# Mutating an antibody Fv against a ribonuclease P protein

Target, the ribonuclease P protein component from Nesterenkonia: MLPRDHRLTASRDFGAVMRRGARAGGSAVVVTVLFRQTEPDTERDAEPAPWRGGLIVSKAVGNAVVRHRTQRRLRHILAELMAEPGLIPEGVGVDVVVRALQQVPETSHEELLGEVRSGIRRAVKKARRHLERTDA

Starting antibody Fv: VH: EVQLQQSGAELVRAGSSVKMSCKASGYNFETSVMNWVKQRPGQGLEWIGYIQIFFDLTKYNEKFKGKTTLTVDKSSSTAYMQLRSLTSEDSAVYFCARFTPYSTNGDGFYWGQGTTLTVSS VL: DIQMTQTTSSLSASLGDRVTISCRASQDISKYLNWYQQKPDGTVKLLIYYASKLGSGVPSRFSGSGSGTDYSLTISNLEQEDIATYFCQQVRSLPYTFGGGTKLEIK

This is the structural model for those sequences.
Amino acid sequence: MLPRDHRLTASRDFGAVMRRGARAGGSAVVVTVLFRQTEPDTERDAEPAPWRGGLIVSKAVGNAVVRHRTQRRLRHILAELMAEPGLIPEGVGVDVVVRALQQVPETSHEELLGEVRSGIRRAVKKARRHLERTDA
Amino acid sequence: EVQLQQSGAELVRAGSSVKMSCKASGYNFETSVMNWVKQRPGQGLEWIGYIQIFFDLTKYNEKFKGKTTLTVDKSSSTAYMQLRSLTSEDSAVYFCARFTPYSTNGDGFYWGQGTTLTVSS
Amino acid sequence: DIQMTQTTSSLSASLGDRVTISCRASQDISKYLNWYQQKPDGTVKLLIYYASKLGSGVPSRFSGSGSGTDYSLTISNLEQEDIATYFCQQVRSLPYTFGGGTKLEIK
Repeated sequence: MLPRDHRLTASRDFGAVMRRGARAGGSAVVVTVLFRQTEPDTERDAEPAPWRGGLIVSKAVGNAVVRHRTQRRLRHILAELMAEPGLIPEGVGVDVVVRALQQVPETSHEELLGEVRSGIRRAVKKARRHLERTDA
Repeated sequence: EVQLQQSGAELVRAGSSVKMSCKASGYNFETSVMNWVKQRPGQGLEWIGYIQIFFDLTKYNEKFKGKTTLTVDKSSSTAYMQLRSLTSEDSAVYFCARFTPYSTNGDGFYWGQGTTLTVSS
Repeated sequence: DIQMTQTTSSLSASLGDRVTISCRASQDISKYLNWYQQKPDGTVKLLIYYASKLGSGVPSRFSGSGSGTDYSLTISNLEQEDIATYFCQQVRSLPYTFGGGTKLEIK
């Protein structure tokens, strides 16, 4: 289970990532990243965690047992990777959503970890370029 | 092993400019934040500003806007601070420092050794 | 701007003592407070972040506490190497600001 401060739980925030975030797909997952531009002067109650994560695991992945196992695997992988030094930029809030594709149950842990890491890295780079084009 | 190696002491005339450097090693410079901090003799510490390197985003303390320019060279992992229109009030030790409110553990906090600036009239 | 106040500017204590250094913010900083040690040679090192979390490689005789506007650093079992100046820093909002420092001497 992701710690409470690292959960992307509000449907509004989840929707913002899916609408405006940068996507990077692989064979097993699609990773979407959105940078929150949080002013350091934000009030205590609006204070974000450094990163928040969410998962999309649909019935295309399998039955309920398979989906719960997939959620647990991806949750663990995401928590590990978001703590990895240098993978996400410091000093800015990062929202990440990992969508499981139907191949995840057949994907080894090592392969799945690599796919999510690569997806995060590519989505982060893409999100930076999107932000650069839209800032004026 | 993380290191922030700052350039050597400077003695400069009032009215001139100076540019000092902070070379980073042992971590991912491009995804981090570099702060600059001023310490005058017998005085506390003053935050000058930072650059979030990944976004090329610079924030300044209002006291230092117009006085300072923060830049980076990603290829050499080096941060720079330029001070202009120097006066005796600019005589101080200047630190580069890595810190952020978003720290996830105690490994992300490092300070350079400081660069002493002396401004002569 | 958030003002950070360390009312004690210098402090003398004996080896083995326990000392507490106080830091007060002019408004709530929600534990976004760091403690730094500056040695006499000028080098600066993190001791505590987020009010109470121990920096990497920092001896456990250092601890931090507090919330809201009132924070403290405690040093247990003072050692000779603890001769330094101690600064608090808020990172709740820009501009980041520091306390005036507390110089610790050992007699």

The starting design centres on a target loop running from G86 to V92. Heavy-chain R98 forms a salt bridge with target E90, while heavy-chain F54 and F55 cover a patch formed by target F35, P89, V92, V124, R128 and L131. The light chain touches target T42 in a second, acidic loop.

Residues are numbered sequentially along each chain, without an antibody numbering scheme. All structures and binding effects are model predictions and may differ from what experiments would show.

## 1. CDR-H2, CDR-H3 and CDR-L3

The first variant is heavy-chain F54W + Y102V + light-chain R92E. Originally, F54 packs against target F35, P89, V124 and R128, Y102 against target P50, G91 and V92, and R92 against target T42. Interaction with the target is predicted to be strongly disfavoured. No reliable pose emerges, and the three effects cannot be separated.

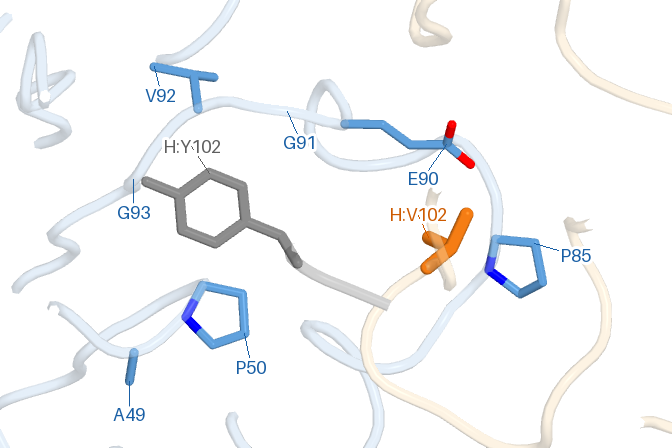
Heavy-chain Y102V laid onto the earlier pose near target P50, G91 and V92, with the old side chain gray, the new one orange and target residues blue. Here and below, any dashes link polar atoms that lie close in one sampled model; the description keeps to bonds found in a majority of the models.

## 2. CDR-H1

Heavy-chain S32R replaces a serine that only grazes target E90. The predicted interface is far worse than that of the starting design. The complex cannot be modelled with confidence. Although arginine could pair with glutamate, it may be too bulky here.

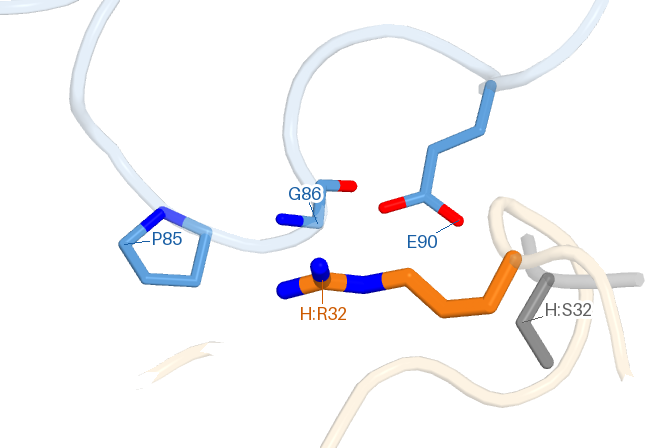
Heavy-chain S32R with target P85, G86 and E90.

## 3. All three heavy-chain CDRs

In heavy-chain T31E + F54Y + T100P, the original T31 shares a backbone hydrogen bond with target E90, F54 covers the hydrophobic patch and T100 touches target G91. The combination is predicted to be highly detrimental to binding. The pose is uncertain, leaving no contacts to explain the loss.

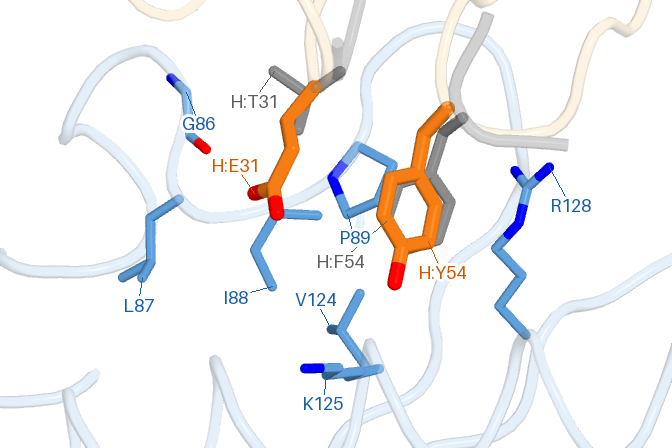
Heavy-chain T31E + F54Y with target G86, P89, V124 and R128.

## 4. CDR-H2

Heavy-chain F54D removes the ring lying against target F35, P89, V124 and R128. It is expected to reduce affinity sharply, and yields no dependable pose. Aspartate probably cannot replace the nonpolar packing, even with the positive target R128 nearby.

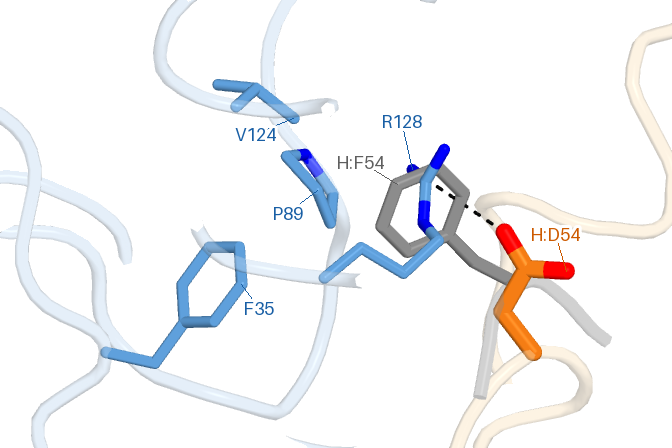
Heavy-chain F54D with target F35, P89, V124 and R128.

## 5. All three heavy-chain CDRs

Heavy-chain V33I + L57N + T100S alters V33, which rests on target E90, L57, which has no stable contact, and T100, beside target G91. On this prediction, binding becomes stronger, and the variant becomes the best design so far.

The pose shifts. I33 keeps the packing and adds a backbone hydrogen bond to target E90. N57 hydrogen-bonds to the target T38 backbone and touches E39, while S100 makes only faint contact. Heavy-chain E30 gains a salt bridge with target R128, and heavy-chain N28 and T31 bond to the target G86 backbone. The added polar contacts plausibly explain the gain, though no mutation can be credited alone.

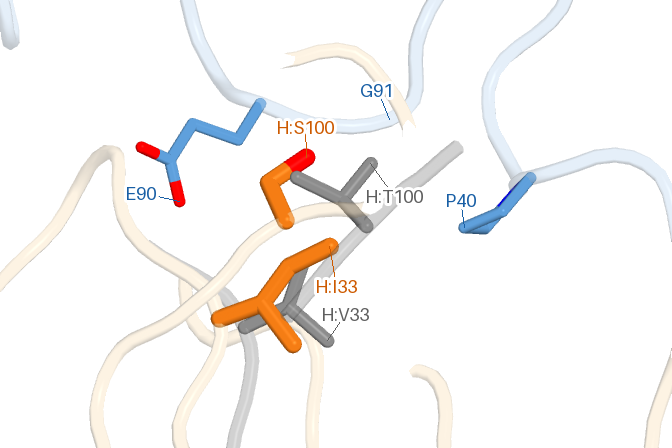
Heavy-chain V33I + T100S with target P40, E90 and G91.

## 6. CDR-H2 and CDR-L3

Next is heavy-chain Y50S + light-chain S93G + L94I. Y50 touches target P40, S93 touches target E43, and L94 meets target T42 through packing and a backbone hydrogen bond. The combination is predicted to be about neutral for binding and is not retained.

All three positions lose steady contact. In the shifted pose, heavy-chain F54 reaches target K125 and heavy-chain S100 bonds to the target G91 backbone, which may offset the losses.

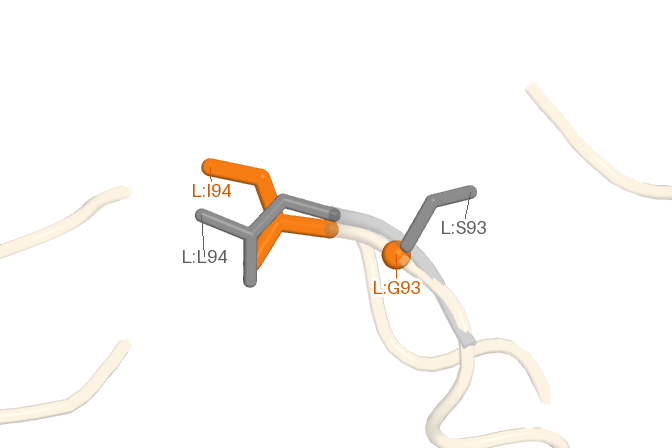
Light-chain S93G + L94I, with the old binder laid onto the new pose and no target residue close enough to draw.

## 7. All three heavy-chain CDRs

Heavy-chain T31A + F55S + P101L changes three contact residues. T31 engages target G86, P89 and E90, F55 packs against target F35, T38, V92, R128 and L131, and P101 meets target R44. Interaction is predicted to be heavily disfavoured, with no trustworthy pose. Losing the broad F55 contact is a plausible cause, but it is not isolated.

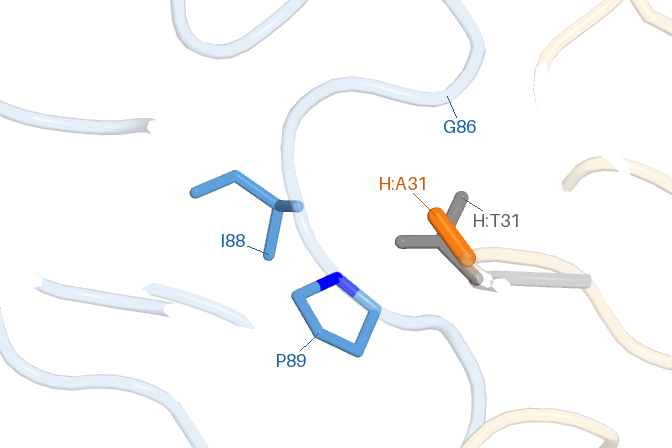
Heavy-chain T31A with target G86, I88 and P89.

## 8. CDR-H3

Heavy-chain Y102R replaces a tyrosine that packs against target P40, R44 and G91 and bonds to the D41 backbone. The predicted interface is better than that of the best design so far, and the mutation is carried forward.

R102 hydrogen-bonds to the target T42 backbone. Heavy-chain N57 gains a bond to target E39, while heavy-chain P101 and light-chain Y32 lose target R44. Arginine's positive charge and several hydrogen-bond donors probably suit this acidic loop, although it forms no salt bridge.

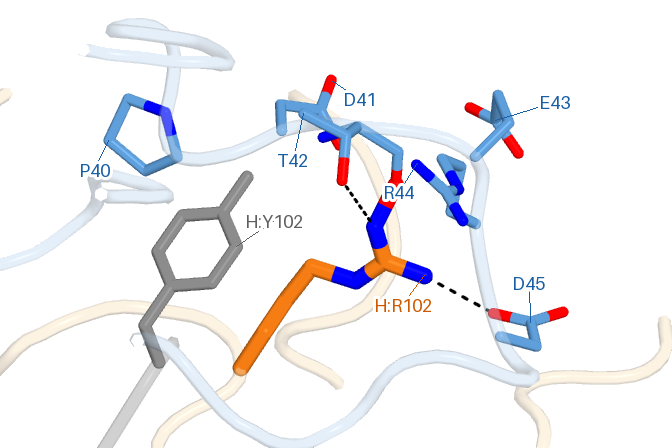
Heavy-chain Y102R with target P40 to D45, the old binder laid onto the new pose.

## 9. CDR-L3

Light-chain R92K changes an arginine that now forms a salt bridge with target D45. It is predicted to be roughly neutral for binding and is not kept. K92 loses the bridge and only brushes target D41, suggesting that this ion pair contributes little.

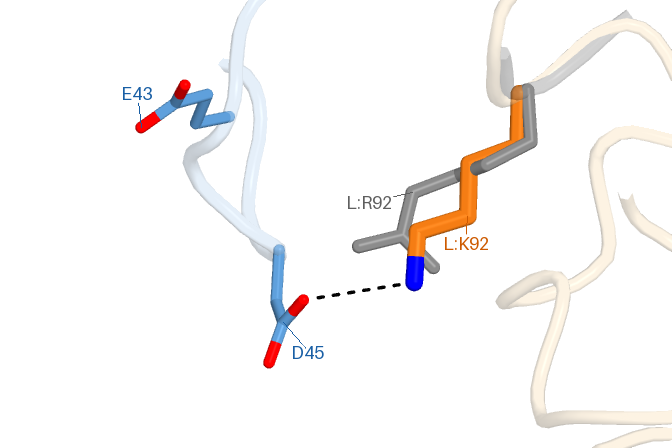
Light-chain R92K with target E43 and D45.

## 10. CDR-H1

Heavy-chain I33K replaces an isoleucine that packs against target P40 and E90 and bonds to E90 through its backbone. The change is expected to lower affinity greatly.

K33 keeps the E90 contacts and forms a salt bridge with target D45, but the pose shifts. Heavy-chain E30 loses target R128, heavy-chain Y50 loses target P40, and heavy-chain Q52 loses target T38. The new ion pair apparently cannot make up for this disruption.

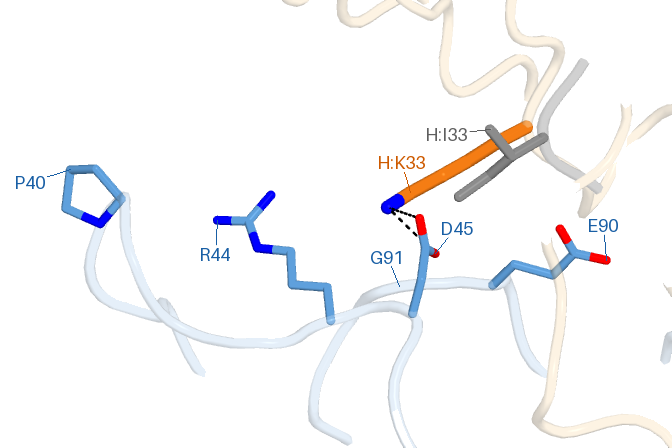
Heavy-chain I33K with target P40, D45 and E90.

## 11. CDR-L3

In light-chain R92Y + S93R + Y96F, the original R92 pairs with target D45, S93 has no persistent contact and Y96 barely reaches target D41. The prediction is for stronger binding, and this variant becomes the best design so far.

Y92 hydrogen-bonds to target D45, R93 takes over the salt bridge, and F96 packs against target T42. Heavy-chain Q52 and S100 gain hydrogen bonds to target G91 and E90, respectively, while some contacts with target E39 and P40 disappear. Closer engagement of both loops may account for the gain, which belongs to the mutations as a set.

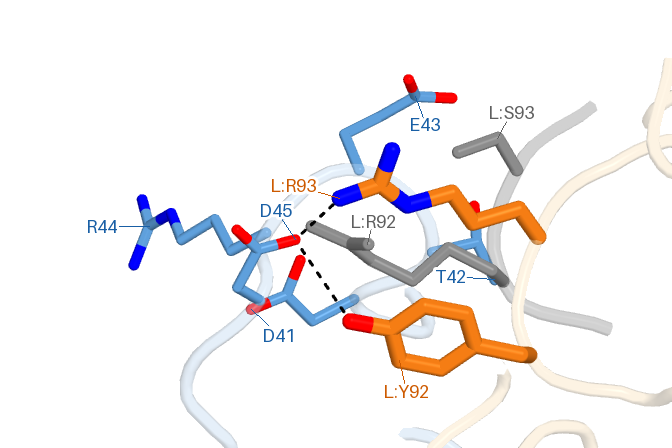
Light-chain R92Y + S93R with target D41 to D45.

## 12. All three heavy-chain CDRs

Heavy-chain T31R + Q52N + R102Y replaces three residues that bond to the target backbone: T31 at G86 and E90, Q52 at T38, E90 and G91, and R102 at D41 and R44. The combination is predicted to be very unfavourable for binding.

In a shifted pose, R31 bonds to target L87 instead of G86, and the shorter N52 retains only the bond to target E90. Y102 packs against target T38, P48 and G91 without hydrogen bonds. The thinner polar network is a likely cause.

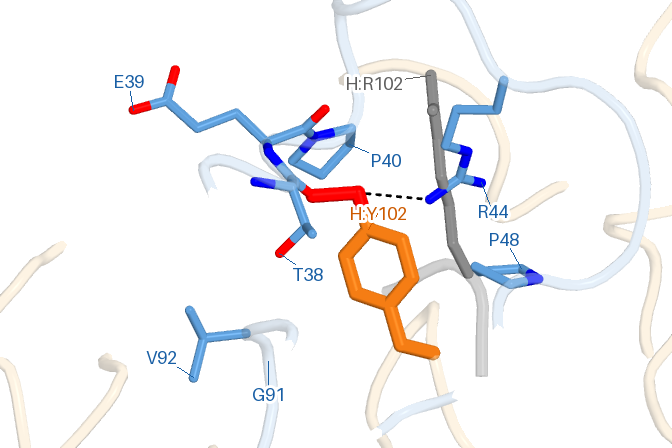
Heavy-chain R102Y with target T38, P48 and G91, the old binder laid onto the new pose.

## 13. CDR-H2, CDR-H3 and CDR-L3

This variant is heavy-chain F54Y + R102K + light-chain Y92F. F54 lies against target P89, V124 and R128, R102 holds the acidic loop's backbone, and Y92 bonds to target D45. Interaction is predicted to be strongly disfavoured.

The pose moves, though Y54 keeps its contacts and adds target F35. K102 trades the backbone bonds for a salt bridge with target E47, and F92, lacking a hydroxyl, loses target D45. A looser hold on the acidic loop may be responsible.

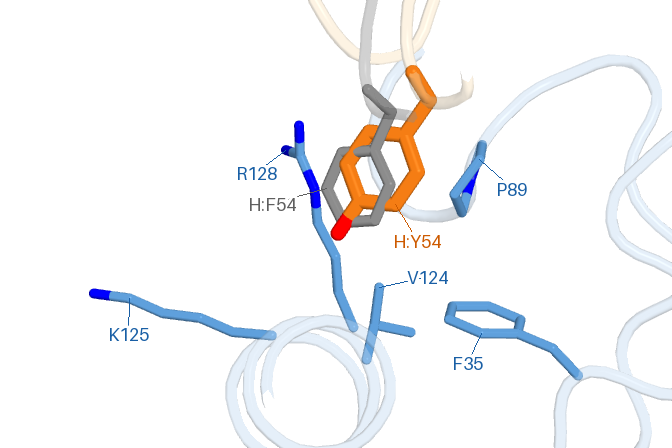
Heavy-chain F54Y with target F35, P89, V124 and R128.

## 14. CDR-H1 and CDR-H3

In heavy-chain T31V + I33V + F109Y, the original T31 bonds to target G86, I33 holds target E90, and F109 has no stable target contact. The predicted interface is far worse than that of the best design so far.

The pose shifts. V31 still packs but has no hydroxyl to bond with target G86, V33 scarcely touches target E90, and Y109 gains nothing. Small losses along the central loop probably add up.

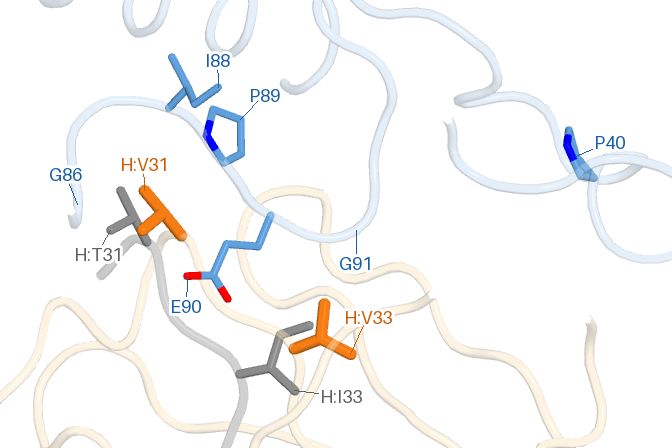
Heavy-chain T31V + I33V with target G86, P89 and E90.

## 15. All three heavy-chain CDRs

Heavy-chain T31H + F55N + R98E affects T31 beside target G86, F55 on the hydrophobic patch, and R98, the salt-bridge partner of target E90. It is predicted to be severely detrimental to binding.

In the altered pose, H31 bonds to the target G86 and L87 backbone. N55 only skims target V92 and R128, and E98 loses contact. Reduced packing and a reversed charge near target E90 are both plausible causes.

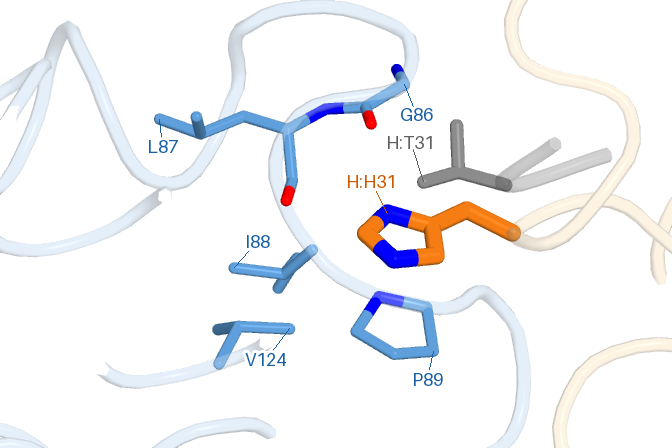
Heavy-chain T31H with target G86, L87, I88 and P89.

## 16. All three heavy-chain CDRs

With heavy-chain S32Q + F54L + S100A, the residues replaced are S32, grazing target E90, S100, hydrogen-bonded to it, and F54, on target P89, V124 and R128. A large drop in affinity is expected.

The pose changes, and Q32 packs against target G86 and E90. L54 loses target V124 and the backbone bond to R128, while A100 touches target E90 without bonding. The new packing seemingly fails to compensate.

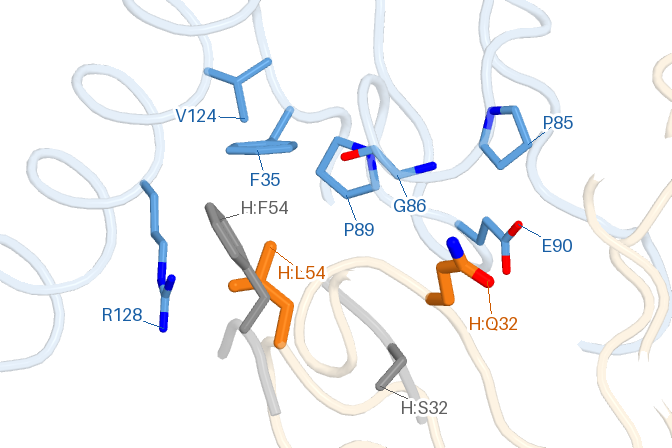
Heavy-chain S32Q + F54L with target G86, P89, E90 and R128.

## 17. CDR-H1 and CDR-H3

Heavy-chain E30D + S100T + R102Y changes E30, paired with target R128, S100, bonded to target E90, and R102, bonded to the target D41 and R44 backbone. On this prediction, binding becomes much weaker.

D30 loses its salt bridge, perhaps because it is too short, and T100 only brushes target G91. Y102 contacts target Q37, P50 and G91 instead of the acidic stretch. Its part in the loss is not isolated, but it would agree with variant 8.

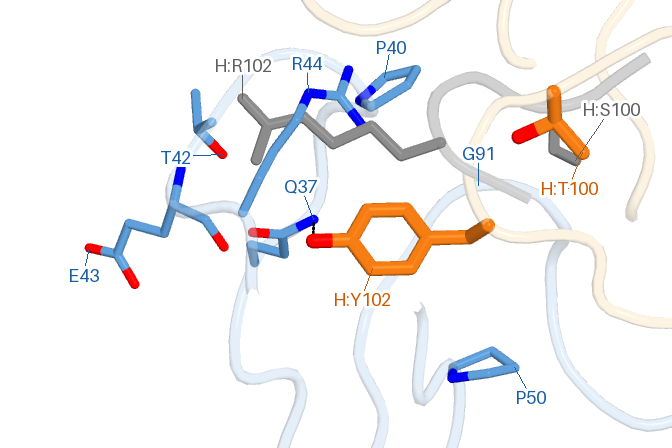
Heavy-chain S100T + R102Y with target Q37, P50 and G91, the old binder laid onto the new pose.

## The best design and what the target favours

The best design overall is variant 11, carrying heavy-chain V33I + L57N + T100S + Y102R + light-chain R92Y + S93R + Y96F. It is predicted to bind far better than the starting design, with a confidently modelled interface.

Final sequence: VH: EVQLQQSGAELVRAGSSVKMSCKASGYNFETSIMNWVKQRPGQGLEWIGYIQIFFDNTKYNEKFKGKTTLTVDKSSSTAYMQLRSLTSEDSAVYFCARFSPRSTNGDGFYWGQGTTLTVSS VL: DIQMTQTTSSLSASLGDRVTISCRASQDISKYLNWYQQKPDGTVKLLIYYASKLGSGVPSRFSGSGSGTDYSLTISNLEQEDIATYFCQQVYRLPFTFGGGTKLEIK

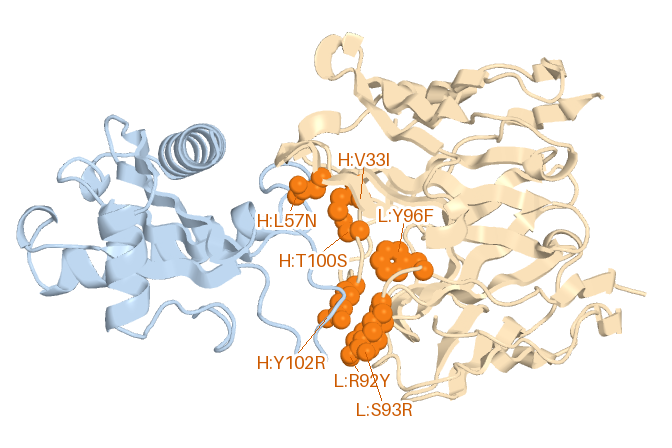
The whole final complex, with the target pale blue, the binder pale orange and side chains that differ from the start as orange spheres.

On the hydrophobic patch, the predictions favour phenylalanine at heavy-chain 54 and 55, with heavy-chain E30 reaching target R128. Along the target G86–V92 loop, they favour hydrogen bonding from heavy-chain T31, Q52 and S100, nonpolar packing from heavy-chain I33, and the positive charge of heavy-chain R98 against target E90.

The acidic loop appears to suit hydrogen-bond donors and well-placed arginines: heavy-chain N57 and R102 for its backbone, and light-chain Y92 and R93 for target D45. Light-chain F96 adds packing against target T42. Of these preferences, only heavy-chain R102 and F54 are directly supported by single mutations.

The predictions argue against aspartate at heavy-chain 54, arginine at heavy-chain 32 and lysine at heavy-chain 33. From combined mutations, they also caution against small polar residues at heavy-chain 55 and a negative charge at heavy-chain 98. A new salt bridge is not expected to help if it displaces the surrounding packing and backbone hydrogen bonds.